Mutating a nanobody against inositol monophosphatase

The target is inositol monophosphatase from Oceanospirillales: MQPLVNLALRAARNAGQDLVRSLDRFDPYQSSDQEKSKFVADCAIGLEKSIIFELKNACPEDSYQGRETGFHSPAEGTPRNQWQICVIDDLVNFRVGLPDFAIIVSYIVNGKTEHTVVINPMNGDEFSASRGRGAQLNNRRLRCGQLREINQALIGFKTPNHTEGERAFENRQKITSLISQANDVRALGSSVLMMAYTAADRLHGAMLCDMDEFSLNAGSLIAHEAGCLTANLTGQPLIKAPADILVANPRLLKELIQKV

The starting nanobody, numbered sequentially along its chain: EVQLQASGGGLVQAGGSLRLSCAASRSIDGFFTMGWYRQAPGKQRELVASISSSGYTNYPDSVKGRFAISRDNAENTVYLQMNSLKPEDTAVYYCNTVTFRGQQFWGQGTQVTVSS

Structure prediction before any mutation:
Amino acid sequence: MQPLVNLALRAARNAGQDLVRSLDRFDPYQSSDQEKSKFVADCAIGLEKSIIFELKNACPEDSYQGRETGFHSPAEGTPRNQWQICVIDDLVNFRVGLPDFAIIVSYIVNGKTEHTVVINPMNGDEFSASRGRGAQLNNRRLRCGQLREINQALIGFKTPNHTEGERAFENRQKITSLISQANDVRALGSSVLMMAYTAADRLHGAMLCDMDEFSLNAGSLIAHEAGCLTANLTGQPLIKAPADILVANPRLLKELIQKV
Amino acid sequence: EVQLQASGGGLVQAGGSLRLSCAASRSIDGFFTMGWYRQAPGKQRELVASISSSGYTNYPDSVKGRFAISRDNAENTVYLQMNSLKPEDTAVYYCNTVTFRGQQFWGQGTQVTVSS
Repeated sequence: MQPLVNLALRAARNAGQDLVRSLDRFDPYQSSDQEKSKFVADCAIGLEKSIIFELKNACPEDSYQGRETGFHSPAEGTPRNQWQICVIDDLVNFRVGLPDFAIIVSYIVNGKTEHTVVINPMNGDEFSASRGRGAQLNNRRLRCGQLREINQALIGFKTPNHTEGERAFENRQKITSLISQANDVRALGSSVLMMAYTAADRLHGAMLCDMDEFSLNAGSLIAHEAGCLTANLTGQPLIKAPADILVANPRLLKELIQKV
Repeated sequence: EVQLQASGGGLVQAGGSLRLSCAASRSIDGFFTMGWYRQAPGKQRELVASISSSGYTNYPDSVKGRFAISRDNAENTVYLQMNSLKPEDTAVYYCNTVTFRGQQFWGQGTQVTVSS
């Protein structure tokens, strides 16, 4: 396993253990909305800072981008490469107590994701990938499936962030079409985990609206290294965050683009 | 849906100060992050300051030490105190909020012009 992947896994595991301990001590039934909001922010910011601190000890010449804490410059000079850290994707699931969320740690070289880890601290799933070296789940090589037919497929989806607007309306119509044609669907909340589940053939594909850069970079590398492809909702392959995307094996992706 | 009303912009000499305000149409207790962005002519919109529901603040190096963001939950208002203003701070300033789902809501801009 790559040394930087091992470093990222250790940092993500340590943060995950701290997060689980914080959840065990938090009583949502005796907390106001403000106290819940503060708790979620404290967790996200605190664990991001903890991960960045650990990574800086090993990689002091890199820069760091935290979803919540922003940019962290290297000790000296221009940054060589960049780490991207997102603690808690999906924030809504975490806030409400649904255990489907992830810690994301990625390494970016020349604008491309070179390594990523995505862990769910609640169930022990540890996804990792390196460019050109495949994807893993708990030391097992990932390979996406070969299912072609949308009417036999279990498809994940994430609705648009906004309820109004032409783009949101069009995307909801596409989700409605997906629901009517798929064998079954799942709206699990975490877009990065739904991409990882597609890479693991736990889902056959996904349609994911409004993906941020952190989730898109991590999920795309895991999916691509497992043999999946991605496209925007009109079938184009160049995707930049914020993004609406389809992910599946090549055969099913073609059918999704055509029929949805 | 939330409506944001930004105010406090104007013309000021270099070295001066301004305080921007952003009033929200409903409680800000439920928002994850609030912030200020700016856009100068011919440039991309950039983050100027953000503040989380925990009170954690972020600033780019260009304004760090000169600008301070704060929030008043009782008044549903976010403030940007801008000190030691420079001509390069001239821009339209926008406040925004971000929900836990990632929804962004934007206020209308307020012009800040810093003369030399």

Every structure and binding effect described here is a computational prediction, not a measurement.

Trial 1. Does glutamate in place of the binder's Asp29, in CDR1, improve binding to the target?

Prediction: No, it makes binding worse. Asp29 rests against the target's Gln34 and makes a backbone hydrogen bond with its Ser37. Glutamate keeps the first contact but loses the bond. The charge is unchanged, so the extra length probably unsettles the local fit.

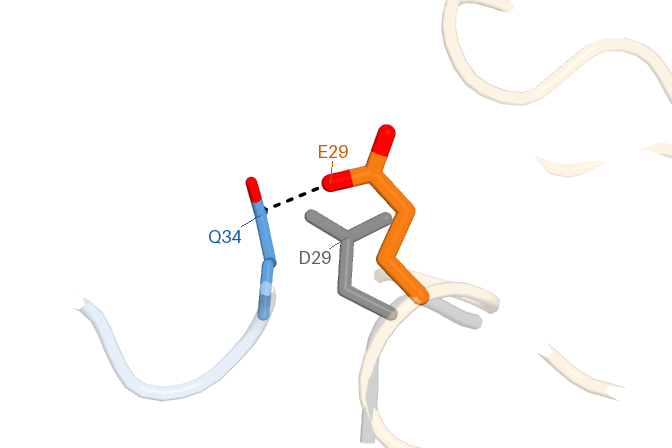
Glutamate in place of Asp29 near the target's Gln34, with the old side chain gray, the new one orange and target residues blue. Throughout, dashed lines are the polar contacts of just the one model drawn; the text follows the consensus of the predictions, so the two can differ.

Trial 2. Would leucine in place of Tyr56, in CDR2, be a step backward for this binder?

Prediction: Yes, binding worsens sharply. Tyr56 lies against the target's helical Ile45 and Lys49 and against Thr69 in a loop. With leucine, no reliable bound arrangement emerges. Leucine is hydrophobic, but may lack the reach and flat face to span all three.

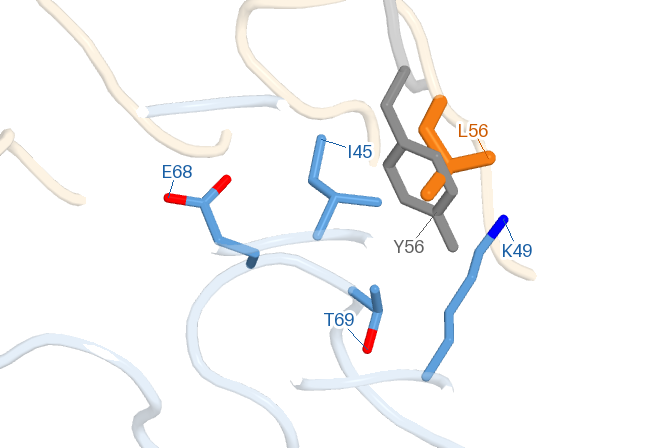
Leucine in place of Tyr56, with the target's Ile45, Lys49, Glu68 and Thr69.

Trial 3. Is it correct to say that the variant with tyrosine in place of Phe32, in CDR1, outperforms the parent sequence in binding the target?

Prediction: Correct; it outperforms the parent. The ring still sits against the target's Ala41, Glu68 and Leu91, and the added hydroxyl hydrogen-bonds to Glu68, a likely source of the gain. The binder's Ser54 also picks up contact with the target's Asp42, and its framework Asn73 with Gln34. Tyr32 joins the parent sequence.

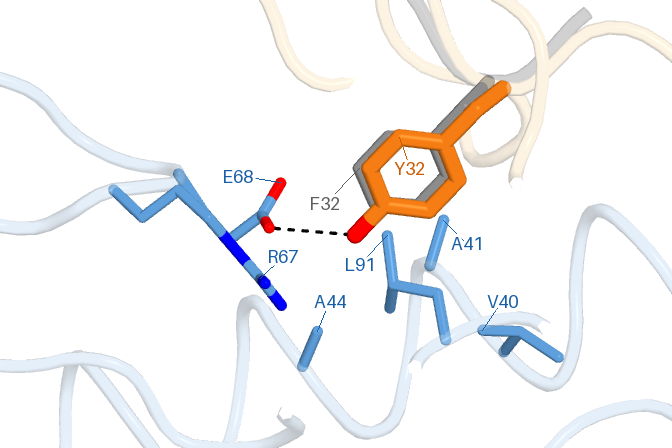
Tyrosine in place of Phe32, with target residues including Ala41, Glu68 and Leu91.

Trial 4. Does the variant with glutamine in place of Ser54, in CDR2, represent an improvement in binding?

Prediction: No, a large regression. Ser54 fits against Ala41 and Asp42 on a target helix, whereas the glutamine variant cannot be placed with confidence. There may be too little room for a longer side chain.

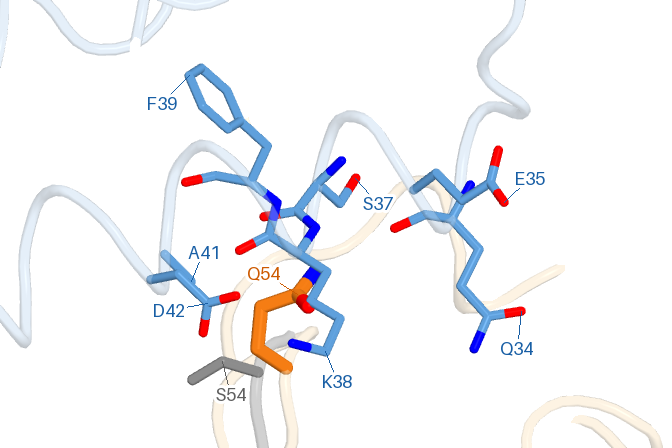
Glutamine in place of Ser54, laid onto the earlier design's pose near the target's Lys38, Ala41 and Asp42.

Trial 5. Does tryptophan in place of Phe100, in CDR3, improve binding?

Prediction: No, it makes binding much worse. Phe100 nestles among the target's Ser37, Val40, Leu91 and Arg95. Tryptophan leaves the complex uncertain, suggesting that this partly hydrophobic site suits a single ring but not a bulkier double one.

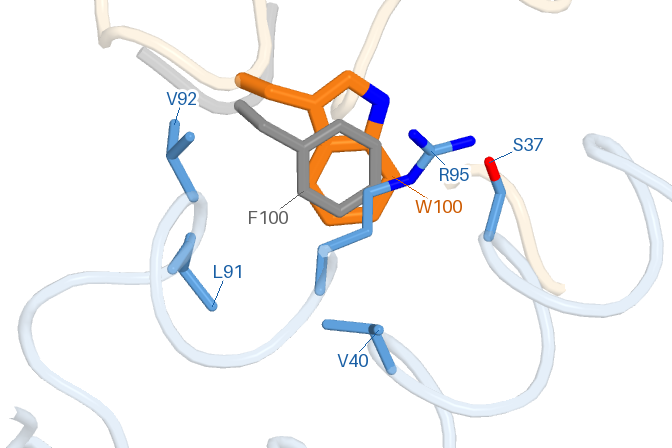
Tryptophan in place of Phe100, with the target's Ser37, Val40, Leu91 and Arg95.

Trial 6. Would serine in place of Gln104, in CDR3, be a step backward?

Prediction: No, more like standing still. Gln104 only grazes the target's His162, while the serine variant makes a backbone hydrogen bond with it. The new bond brings no evident advantage, and the parent sequence keeps glutamine.

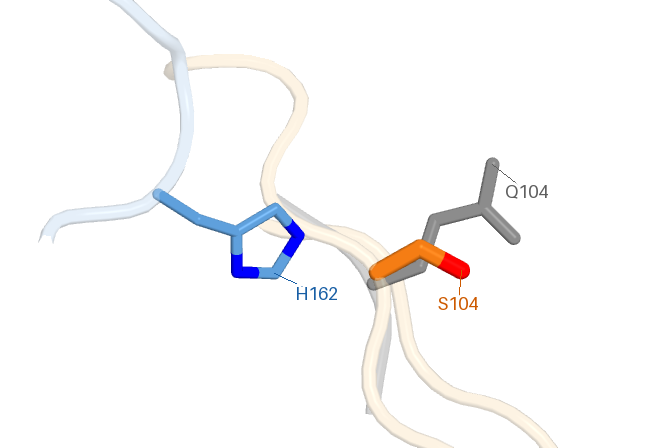
Serine in place of Gln104, beside the target's His162.

Trial 7. Is it correct to say that the variant with threonine in place of Ser53, in CDR2, and asparagine in place of Arg101, in CDR3, outperforms the parent sequence?

Prediction: Incorrect; it underperforms badly. In the parent, Ser53 touches the target's Ser37, and Arg101 hydrogen-bonds to the target's Thr159 side chain and the backbone of Thr159 and Pro160. The variant has no dependable binding geometry. Threonine's methyl group might crowd the helix, or asparagine might fall short of the loop; the paired mutations cannot be judged separately.

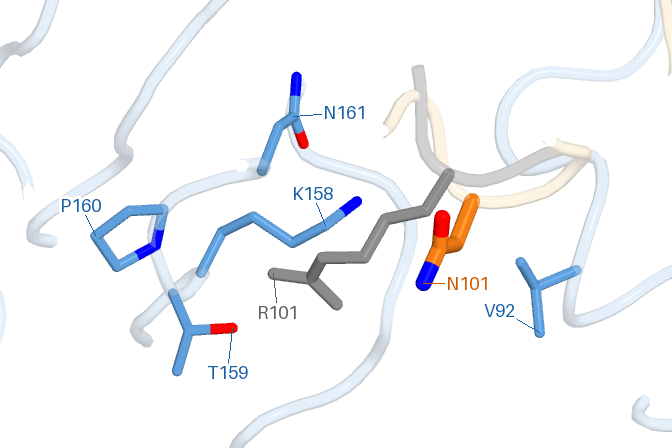
Asparagine in place of Arg101, with target residues including Thr159, Pro160 and Asn161.

Trial 8. Does the variant with serine in place of Tyr56 represent an improvement in binding?

Prediction: No, a large regression. Serine only brushes the target's Ile45 and gives up Lys49 and Thr69. The binder's Asn58 also loses its hydrogen bond to the backbone of the target's Glu68. A hydroxyl alone seems a poor substitute for the ring, which may also steady neighboring contacts.

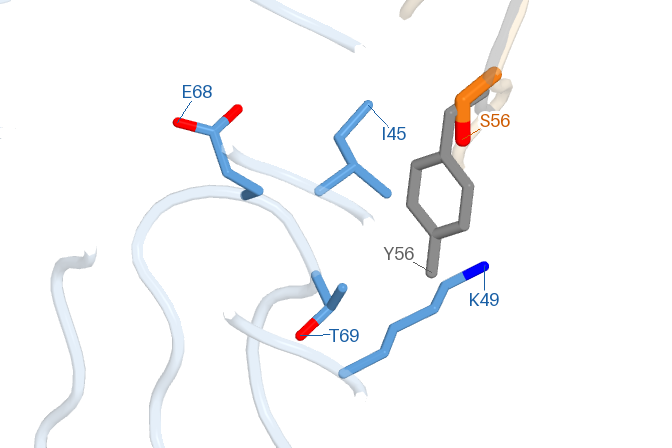
Serine in place of Tyr56, with the target's Ile45, Lys49, Glu68 and Thr69.

Trial 9. Does arginine in place of Tyr56 improve binding?

Prediction: No, it makes binding far worse. The tyrosine's contacts with the target's Ile45, Lys49 and Thr69 give way to an unresolved complex. Arginine has the length, but it is flexible and would bring positive charge near Lys49, either of which could hurt.

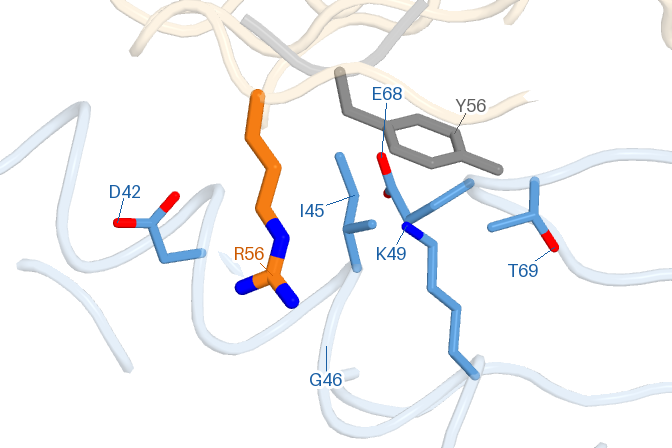
Arginine in place of Tyr56, with target residues including Ile45, Lys49 and Thr69.

Trial 10. Would glutamate in place of Ser52, in CDR2, be a step backward?

Prediction: Yes, binding worsens greatly. Ser52 makes only glancing contact with the target's Ala41 and Ile45, yet the glutamate variant finds no convincing position. A negative charge is plausibly unwelcome beside these nonpolar residues and the target's acidic Glu68.

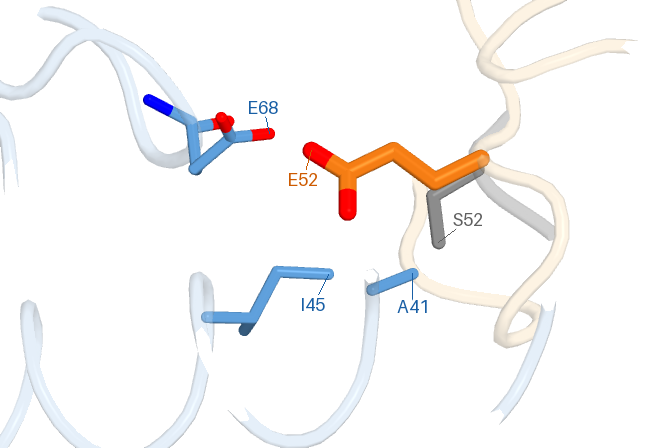
Glutamate in place of Ser52, laid onto the earlier design's pose near the target's Ala41, Ile45 and Glu68.

Trial 11. Is it correct to say that the variant with arginine in place of Gly30, in CDR1, and phenylalanine in place of Ser52 outperforms the parent sequence?

Prediction: Correct; it outperforms the parent. Gly30 hardly reaches the target's Ser37, whereas Arg30 lies against its Asp33 and forms a salt bridge. Phe52 turns serine's light touch into packing against the target's Ile45 and Glu68, suggesting that glutamate's problem was charge more than size. Either mutation or both could account for the gain, and both join the parent sequence.

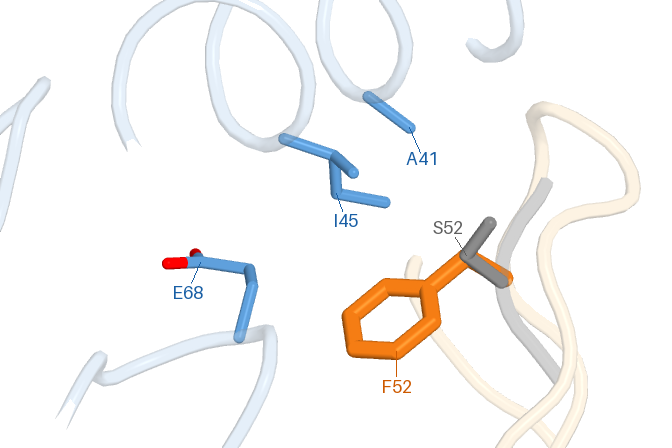
Phenylalanine in place of Ser52, with the target's Ala41, Ile45 and Glu68.

Trial 12. Does the variant with asparagine in place of Tyr32 represent an improvement in binding?

Prediction: No, a severe regression. Tyr32 covers the target's Ala41, Glu68 and Leu91 and hydrogen-bonds to Glu68; with asparagine, the binder's placement becomes doubtful. Asparagine can form hydrogen bonds, but is probably too short and polar to replace the ring.

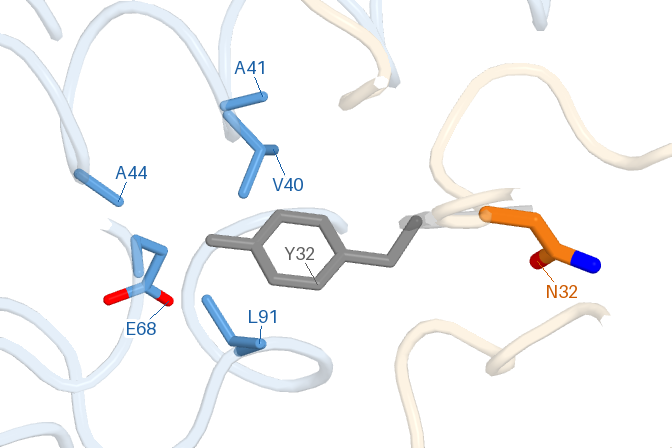
Asparagine in place of Tyr32, laid onto the earlier design's pose near the target's Ala41, Glu68 and Leu91.

Trial 13. Does isoleucine in place of Asp29, together with asparagine in place of Tyr32, improve binding?

Prediction: No, it makes binding much worse. Besides the Tyr32 contacts, the parent has Asp29 against the target's Asp33 and Gln34, with a backbone hydrogen bond to Ser37. The variant yields no trustworthy complex. Asn32 alone did the same, so isoleucine offers no rescue, but its own effect is unknown.

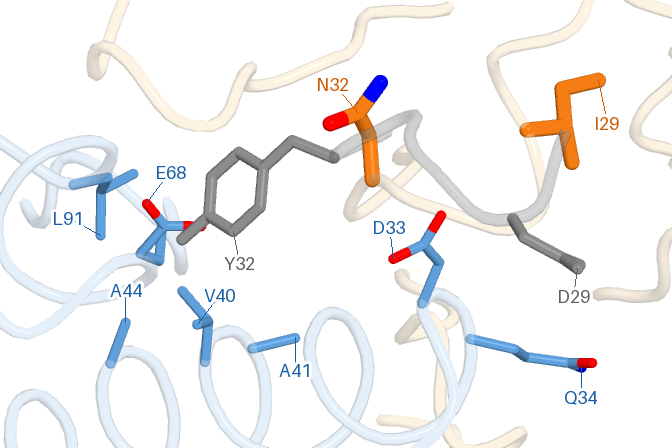
Asparagine in place of Tyr32 and isoleucine in place of Asp29, with target residues including Asp33, Gln34, Glu68 and Leu91.

Trial 14. Would arginine in place of Tyr56 be a step backward now that the parent sequence carries Arg30 and Phe52?

Prediction: Yes, binding again worsens sharply. Tyr56 still spans the target's Ile45, Lys49 and Thr69, and arginine again leaves the binding mode unsettled. The added contacts apparently cannot compensate.

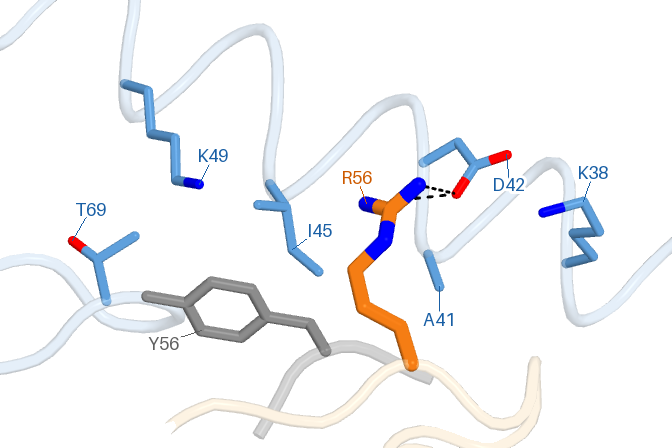
Arginine in place of Tyr56, with target residues including Asp42, Ile45, Lys49 and Thr69.

Trial 15. Is it correct to say that the variant with glutamine in place of Phe31, in CDR1, and valine in place of Tyr56 outperforms the parent sequence?

Prediction: Incorrect; it underperforms. Phe31 skims the target's Ser37, and glutamine makes no lasting contact. Valine holds on to the target's Ile45 but loses Lys49 and Thr69. That smaller footprint is a plausible cause, though the mutations are not separated. The contacts do not explain why this drop is milder than leucine's in an earlier parent.

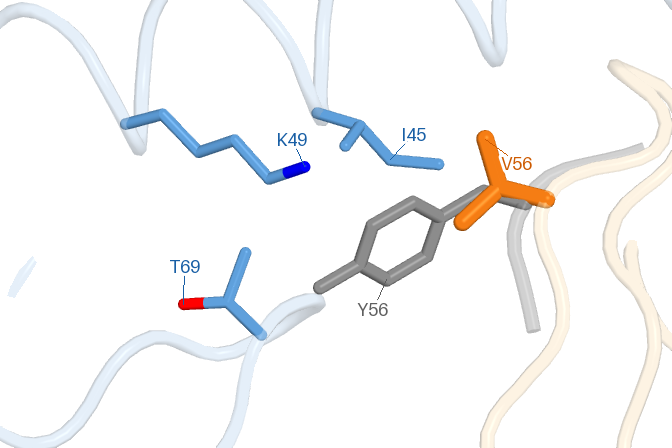
Valine in place of Tyr56, with the target's Ile45, Lys49 and Thr69.

The best design is the one from trial 11, carrying Arg30, Tyr32 and Phe52. Its modelled interface is confident, and it is predicted to bind far better than the start.

Its sequence is: EVQLQASGGGLVQAGGSLRLSCAASRSIDRFYTMGWYRQAPGKQRELVASIFSSGYTNYPDSVKGRFAISRDNAENTVYLQMNSLKPEDTAVYYCNTVTFRGQQFWGQGTQVTVSS

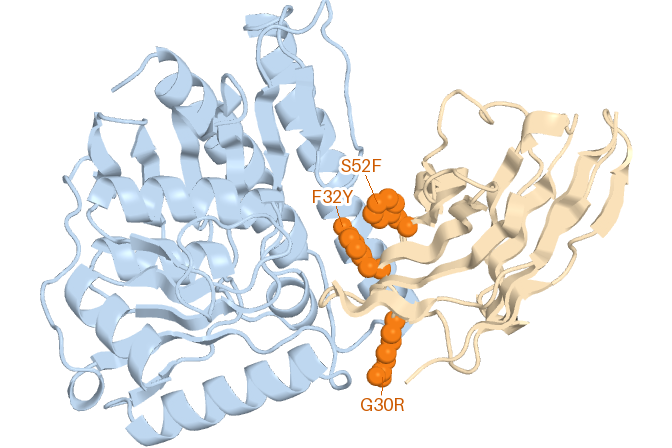
The final complex, with the target pale blue, the binder pale orange and side chains that differ from the start as orange spheres.

The predictions favor a binder that lays aromatic rings against the target's helical surface and the adjoining Glu68 loop. At binder position 32 they favor tyrosine, which covers the target's Ala41 and Leu91 while hydrogen-bonding to Glu68. Tyrosine at 56 spans the target's Ile45, Lys49 and Thr69, and phenylalanine at 100 fits among Ser37, Val40, Leu91 and Arg95. Phenylalanine at 52, against Ile45 and Glu68, and arginine at 30, paired with Asp33, are favored as a combination.

Around these, the predictions favor keeping the binder's Asp29 and small Ser54. Ser53 and Arg101, the latter reaching the target's Thr159 and Pro160, are also worth keeping, though they were changed only together. Position 104 appears tolerant of serine. The changes to avoid are losing the ring at 32 or 56, adding bulk at 54 or 100, lengthening the acid at 29, and placing a negative charge at 52.